User: The target is the phosphocarrier protein HPr from a Gammaproteobacteria bacterium: MSEPMVIRHCCKIVNNHGLHTRSAAAIVELAKRFQCSIVLSSDKGESDATDMLRLMLLEASIDKEICIEASGEGAKEAVIAMTELIETGFGE

The starting binder is a nanobody: QVQLQESGGGLVQPGGSLRLSCAASGRTSNFPLMSWFRQAPGKEREFVAVATSGGGSTFYADSVQGRFTVSRDDAKNTVYLQMNSLKPEDTAVYYCAISTGPRFPFDVDYWGQGTQVTVSS

Where does it sit?

Advisor: Mainly along the target helix spanning Lys76 to Thr88, reaching target His9 on a strand and Arg33 on another helix. Numbering runs sequentially along each chain, without an antibody scheme. All structures and outcomes here are computed, and none is confirmed by experiment.

User: What verdict would you give the binder replacements Thr52→Tyr + Gly101→Asn + Phe106→Trp?

Advisor: Unfavourable; predicted binding drops sharply. Originally, Thr52 in CDR2 hydrogen-bonds to target Glu87, while in CDR3 Phe106 rests against target Glu77 and Gly101 has no stable partner. The new design cannot be placed reliably, and no single replacement can be blamed.

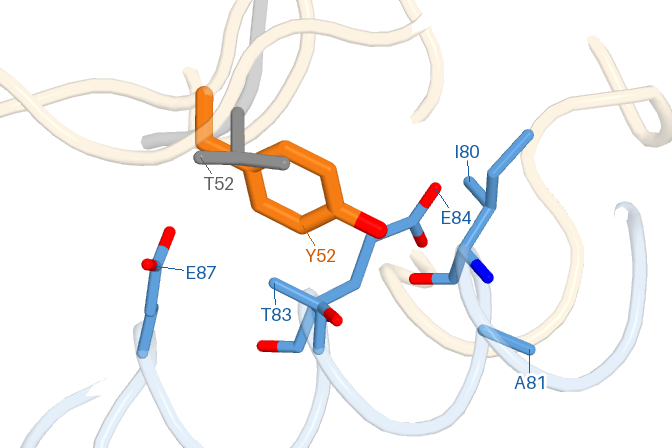
Thr52→Tyr overlaid on the earlier pose, with the old side chain gray, the new one orange, and target residues including Glu84 and Glu87 blue. Here and below, any dashes link polar atoms that lie close in one sampled model; only those that persist from model to model count as bonds in the text.

User: Is Ser57→Asn + Phe104→Thr favourable or unfavourable?

Advisor: Strongly unfavourable, by prediction. Ser57 in CDR2 hydrogen-bonds to target His9 and Glu87, whereas Phe104 in CDR3 only grazes target Ala81. No dependable pose emerges afterwards. Asparagine may be too long for serine's bridging role, though its effect is not isolated.

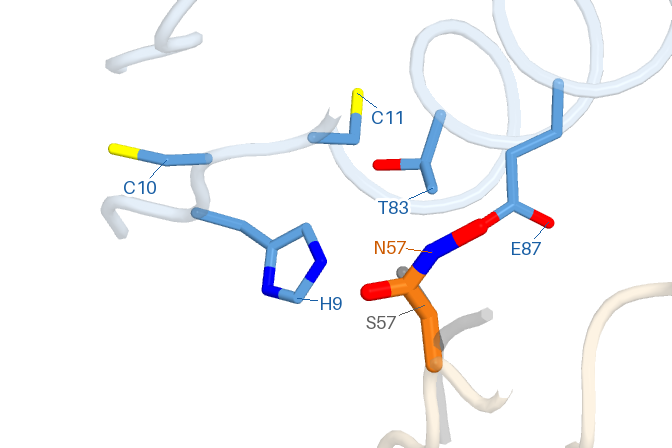
Ser57→Asn near target His9, Thr83 and Glu87.

User: Would Thr52→Tyr alone make predicted binding worse or better?

Advisor: Far worse, as modelled. This replacement is enough to leave the binding pose uncertain. An aromatic ring probably cannot fit where threonine reaches target Glu87.

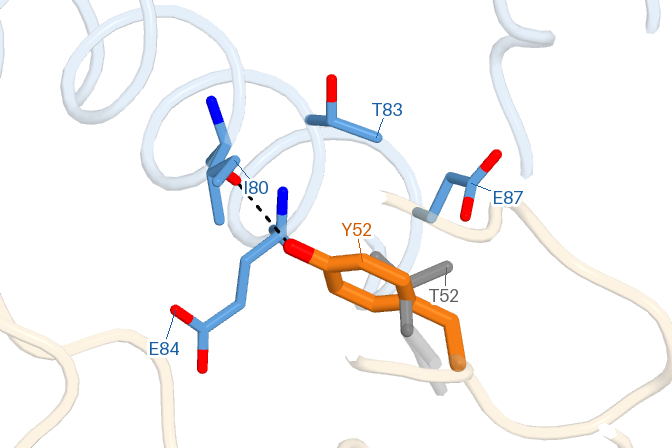
Thr52→Tyr near target Ile80, Glu84 and Glu87.

User: Is Thr52→Asn expected to bind less well than the current lead?

Advisor: Yes, predicted binding is much weaker, again without a reliable pose. Asparagine can form hydrogen bonds, so the contact with target Glu87 seems to need a particular shape as well as polarity.

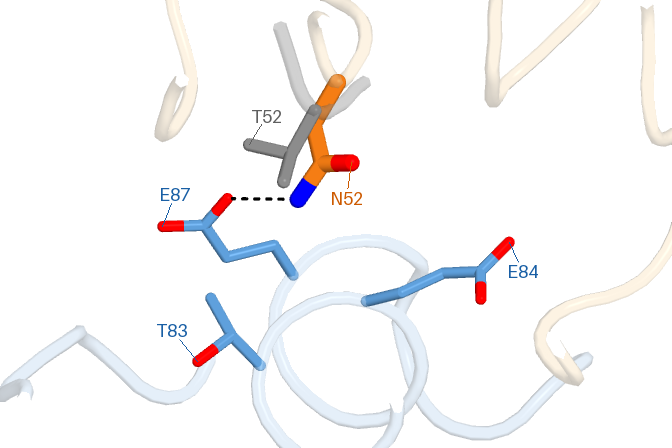
Thr52→Asn near target Thr83, Glu84 and Glu87.

User: What is your verdict on Val50→Met + Pro102→Leu + Arg103→Lys?

Advisor: Unfavourable; predicted binding goes down. Met50 in CDR2 keeps valine's contact with target Ile80. In CDR3, Leu102 trades proline's faint contact with target Leu30 for packing against Leu85, while Lys103 loses arginine's contact with target Arg33. That loss or methionine's extra bulk could be responsible.

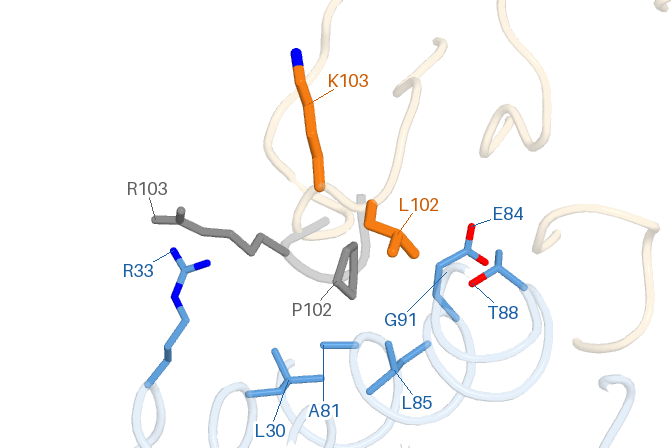
Pro102→Leu and Arg103→Lys near target Leu30, Arg33 and Leu85.

User: State whether Ser57→Asn + Phe106→Pro is favourable or unfavourable.

Advisor: Very unfavourable in the prediction, with no trustworthy pose. It alters both the serine bridging target His9 and Glu87 and the ring lying against target Glu77. Proline may also distort CDR3.

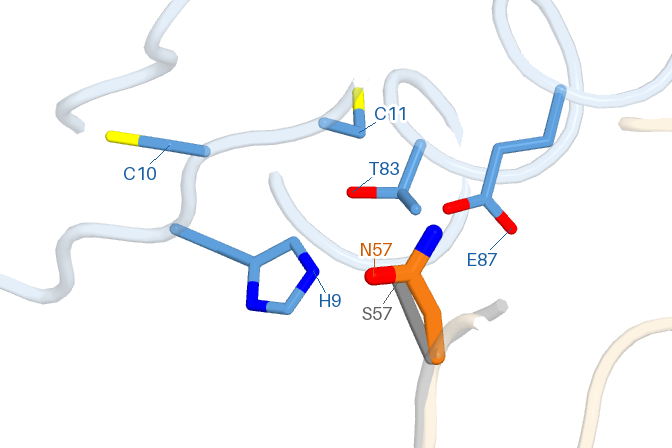
Ser57→Asn overlaid on the earlier pose, near target His9 and Glu87.

User: Hypothetically, would Pro102→Ile make modelled binding worse or better?

Advisor: Neither, by prediction. Proline only brushes target Leu30, whereas isoleucine settles against target Glu84 and Leu85. The added contact brings no evident benefit.

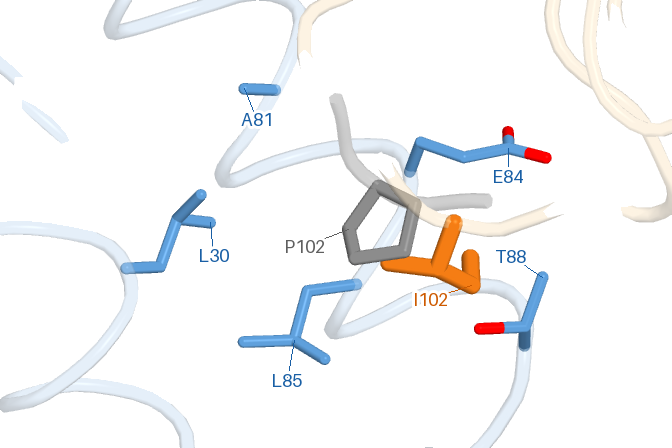
Pro102→Ile near target Leu30, Glu84 and Leu85.

User: Is Leu33→Ile + Gly56→Asp + Phe104→Ile predicted to bind less well than the current lead?

Advisor: No, comparable binding is expected. Binder Ile33 in CDR1 keeps leucine's packing against target Glu84. Ile104 meets target Arg33 and Phe34, where phenylalanine only skimmed Ala81. Asp56 in CDR2, however, puts a negative charge beside target Glu87, which glycine hardly contacted. Added packing and repulsion may cancel.

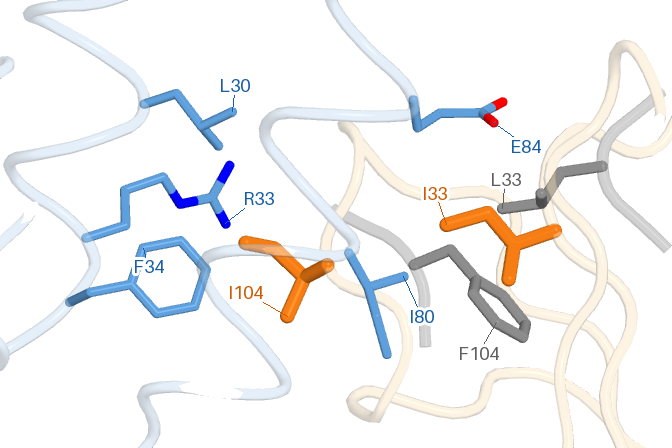
Phe104→Ile and Leu33→Ile near target Arg33, Phe34 and Glu84.

User: What verdict does Pro102→Tyr get?

Advisor: Neutral; predicted binding is flat. Unlike proline, tyrosine lies along target Glu84, Leu85, Thr88 and Gly91, hydrogen-bonding to Thr88 and the Gly91 backbone. Perhaps stripping water from these groups and losing proline's rigidity offset the gains. The starting design remains the current lead.

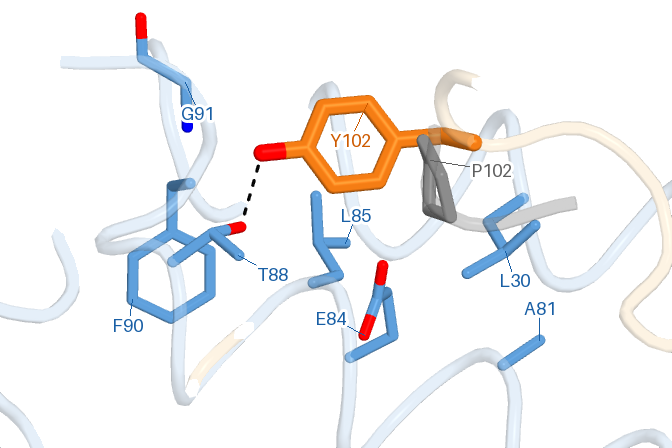
Pro102→Tyr near target Leu85, Thr88 and Gly91.

User: Is Phe31→Lys favourable or unfavourable?

Advisor: Favourable, as computed, and this design becomes the current lead. Neither side chain at this CDR1 position makes lasting contact with the target, so the contacts do not explain the gain.

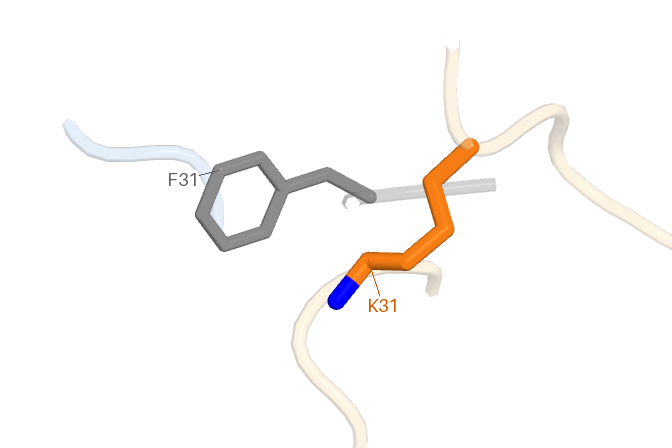
Phe31→Lys, with no target residue close enough to draw.

User: Would Gly55→Arg make that lead worse or better?

Advisor: Worse, by prediction. This CDR2 glycine scarcely meets target Glu87, while arginine packs against it and adds a backbone hydrogen bond. Elsewhere, binder Ser57 loses its packing with target His9, binder Pro105 moves from target Glu77 to Ile80, and binder Phe104 gains target Phe34. The local gain may unsettle the wider fit.

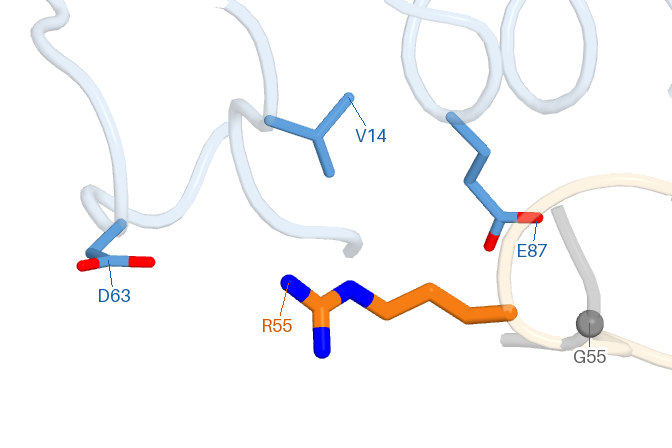
Gly55→Arg near target Val14, Asp63 and Glu87.

User: Is Leu33→His + Thr52→Asn + Arg103→Gln expected to bind less well?

Advisor: Yes, it is predicted to bind far less well. Binder His33 keeps the contact with target Glu84, adds a hydrogen bond to it and reaches Thr88. But Asn52 leans on target Glu84 instead of bonding to Glu87, and Gln103 only grazes target Arg33. Binder Val50 also leaves target Ile80, and binder Ser53 loses its hydrogen bonds to target Glu84. Asn52 is a likely cause, given its earlier effect alone.

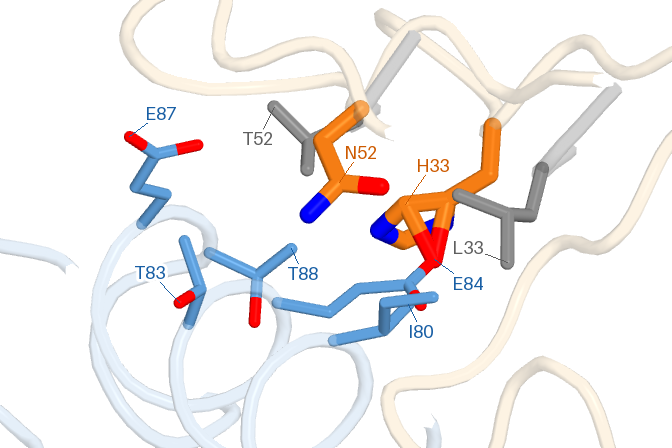
Thr52→Asn and Leu33→His near target Glu84, Glu87 and Thr88.

User: What verdict would you give Phe59→Ala?

Advisor: Unfavourable; modelled binding falls steeply. This CDR2 ring covers target His9, Val79, Ile80 and Thr83, and without it no convincing pose appears. A methyl group presumably cannot fill that largely nonpolar patch.

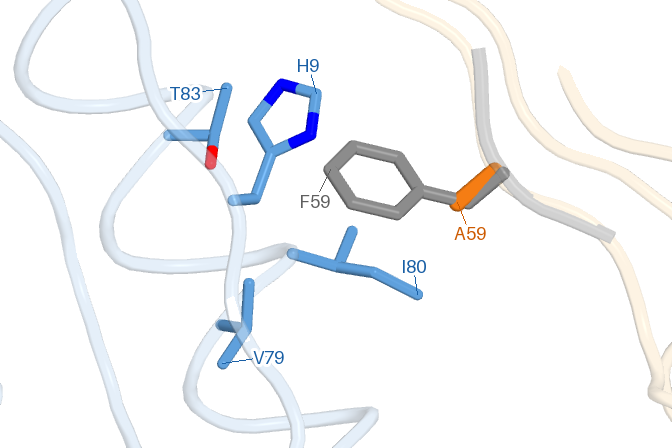
Phe59→Ala overlaid on the earlier pose, near target His9, Val79, Ile80 and Thr83.

User: State whether Thr52→Ser is favourable or unfavourable.

Advisor: Unfavourable, by prediction, although serine keeps the hydrogen bond to target Glu87. Threonine's methyl group may orient the hydroxyl or support the loop. Together with tyrosine and asparagine, this suggests a need for a small, branched side chain bearing a hydroxyl.

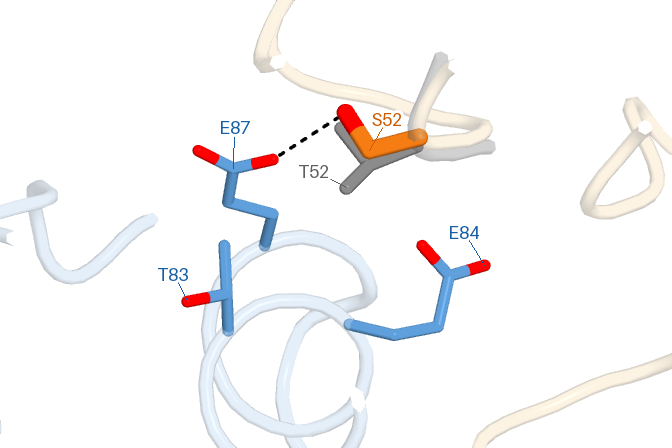
Thr52→Ser near target Thr83, Glu84 and Glu87.

User: Hypothetically, is Pro105→Lys worse or better?

Advisor: Much worse, as computed. This CDR3 proline sits against target Glu77. Lysine forms no salt bridge there and merely brushes target Arg33. Proline's compact, rigid ring probably helps shape the loop.

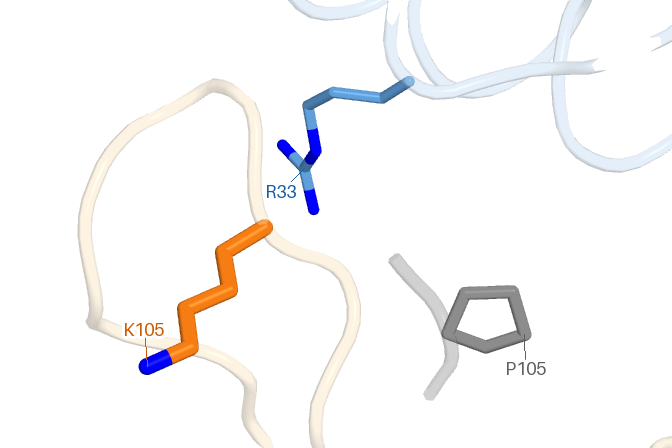
Pro105→Lys near target Arg33, with the old binder overlaid on the new pose.

User: Is Gly54→Ala + Phe104→Arg expected to bind less well than the current lead?

Advisor: No, it is predicted to bind better, and both replacements join Lys31 in the current lead. Ala54 in CDR2 packs against target Glu87, which glycine only skimmed. Arg104 exchanges phenylalanine's contact, by now with target Ile80, for light contact with target Arg33 and Glu77. Binder Pro105 gains target Ile80 and Ala81, and the backbone of binder Phe106 hydrogen-bonds to target Glu77. CDR3 may be seated better, but neither replacement can be credited separately.

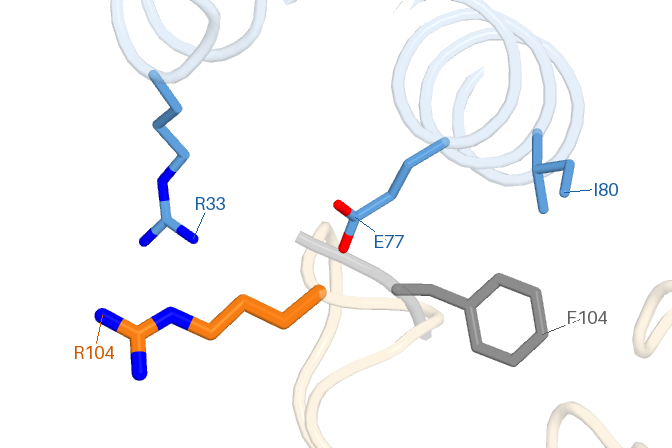
Phe104→Arg near target Arg33, Glu77 and Ile80.

User: What is the verdict on Ala54→Ile + Ser57→Met + Arg104→Phe?

Advisor: Unfavourable; predicted binding goes far down, and the pose is unresolved. Isoleucine adds bulk where alanine met target Glu87, methionine lacks the hydroxyl that bridged target His9 and Glu87, and phenylalanine removes a positive charge near target Glu77. Any of these could contribute.

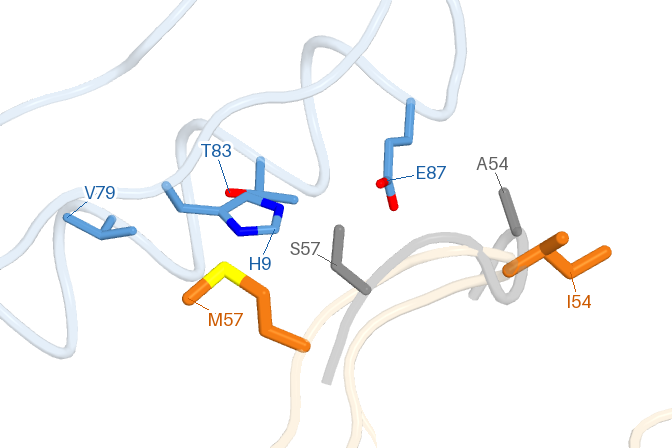
Ser57→Met and Ala54→Ile near target His9, Thr83 and Glu87.

User: Is Arg103→Ala favourable or unfavourable?

Advisor: Neither; it looks neutral in the prediction, so the current lead stands. Arginine there lies against target Leu30, Arg33 and Leu85, while alanine keeps only Arg33. The long side chain appears dispensable.

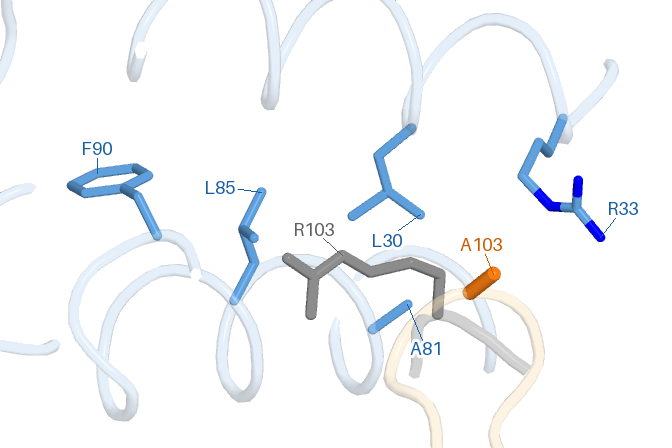
Arg103→Ala near target Leu30, Arg33 and Leu85.

User: Would Gly56→Pro + Ser99→Pro + Arg103→Ala make modelled binding worse or better?

Advisor: Better, by prediction, and all three are kept. Pro56 gives up glycine's backbone hydrogen bond to target Glu87, and binder Ala54 loses its packing there. Position 99 in CDR3 has no steady partner before or after, and Ala103 again retains only target Arg33. These contacts do not explain the gain. Since Ala103 alone is neutral, the prolines may help by stiffening the loops.

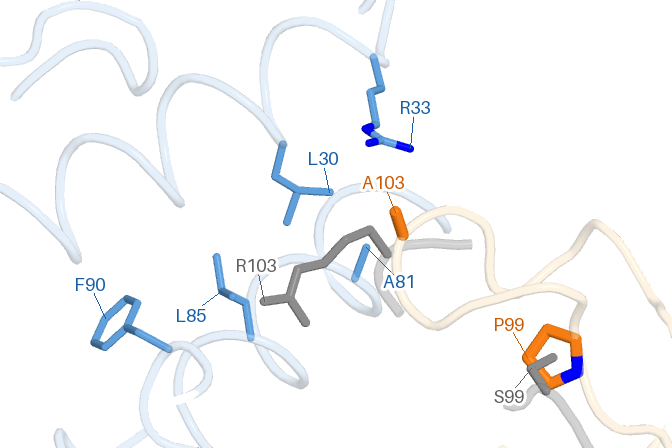
Arg103→Ala and Ser99→Pro, with target Leu30, Arg33 and Leu85.

User: Which design is best overall?

Advisor: The one carrying Phe31→Lys + Gly54→Ala + Gly56→Pro + Ser99→Pro + Arg103→Ala + Phe104→Arg: QVQLQESGGGLVQPGGSLRLSCAASGRTSNKPLMSWFRQAPGKEREFVAVATSAGPSTFYADSVQGRFTVSRDDAKNTVYLQMNSLKPEDTAVYYCAIPTGPARPFDVDYWGQGTQVTVSS

It is predicted to bind far better than the start, with a confidently modelled interface. Its Arg104 now forms a salt bridge with target Glu77, rests against target Phe34 and hydrogen-bonds to the backbone of target Arg33.

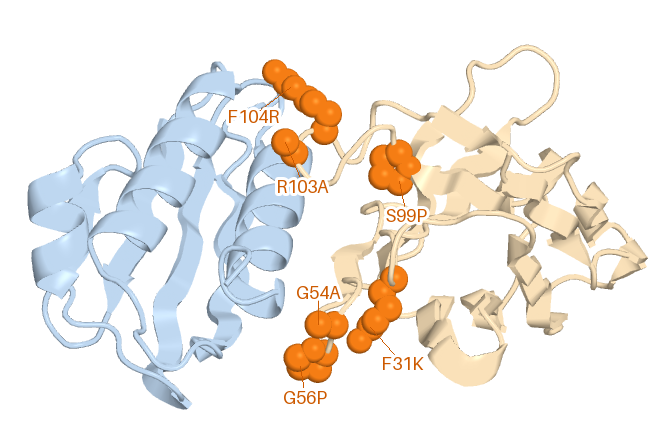
The whole final complex, with the target pale blue, the binder pale orange and side chains that differ from the start as orange spheres.

User: What does this target want from a binder?

Advisor: The predictions favour a closely fitted CDR2: threonine at 52 for target Glu87, and a large hydrophobic ring at 59 over target His9, Val79, Ile80 and Thr83. Serine at 57 also looks important, though it is never replaced alone. Binder Leu33, Val50, Ser53 and Asp62 supply supporting contacts along the helix.

In CDR3 they favour proline at 105 against target Glu77, Ile80 and Ala81, flanked, on less direct evidence, by Arg104 and Phe106. Lysine at 31 is favoured without a steady contact, and prolines at 56 and 99 may help.

They argue against tyrosine, asparagine or even serine at 52, trimming 59 to alanine, and long positive side chains at 55 or 105. Extra contacts from position 102 bring no predicted gain.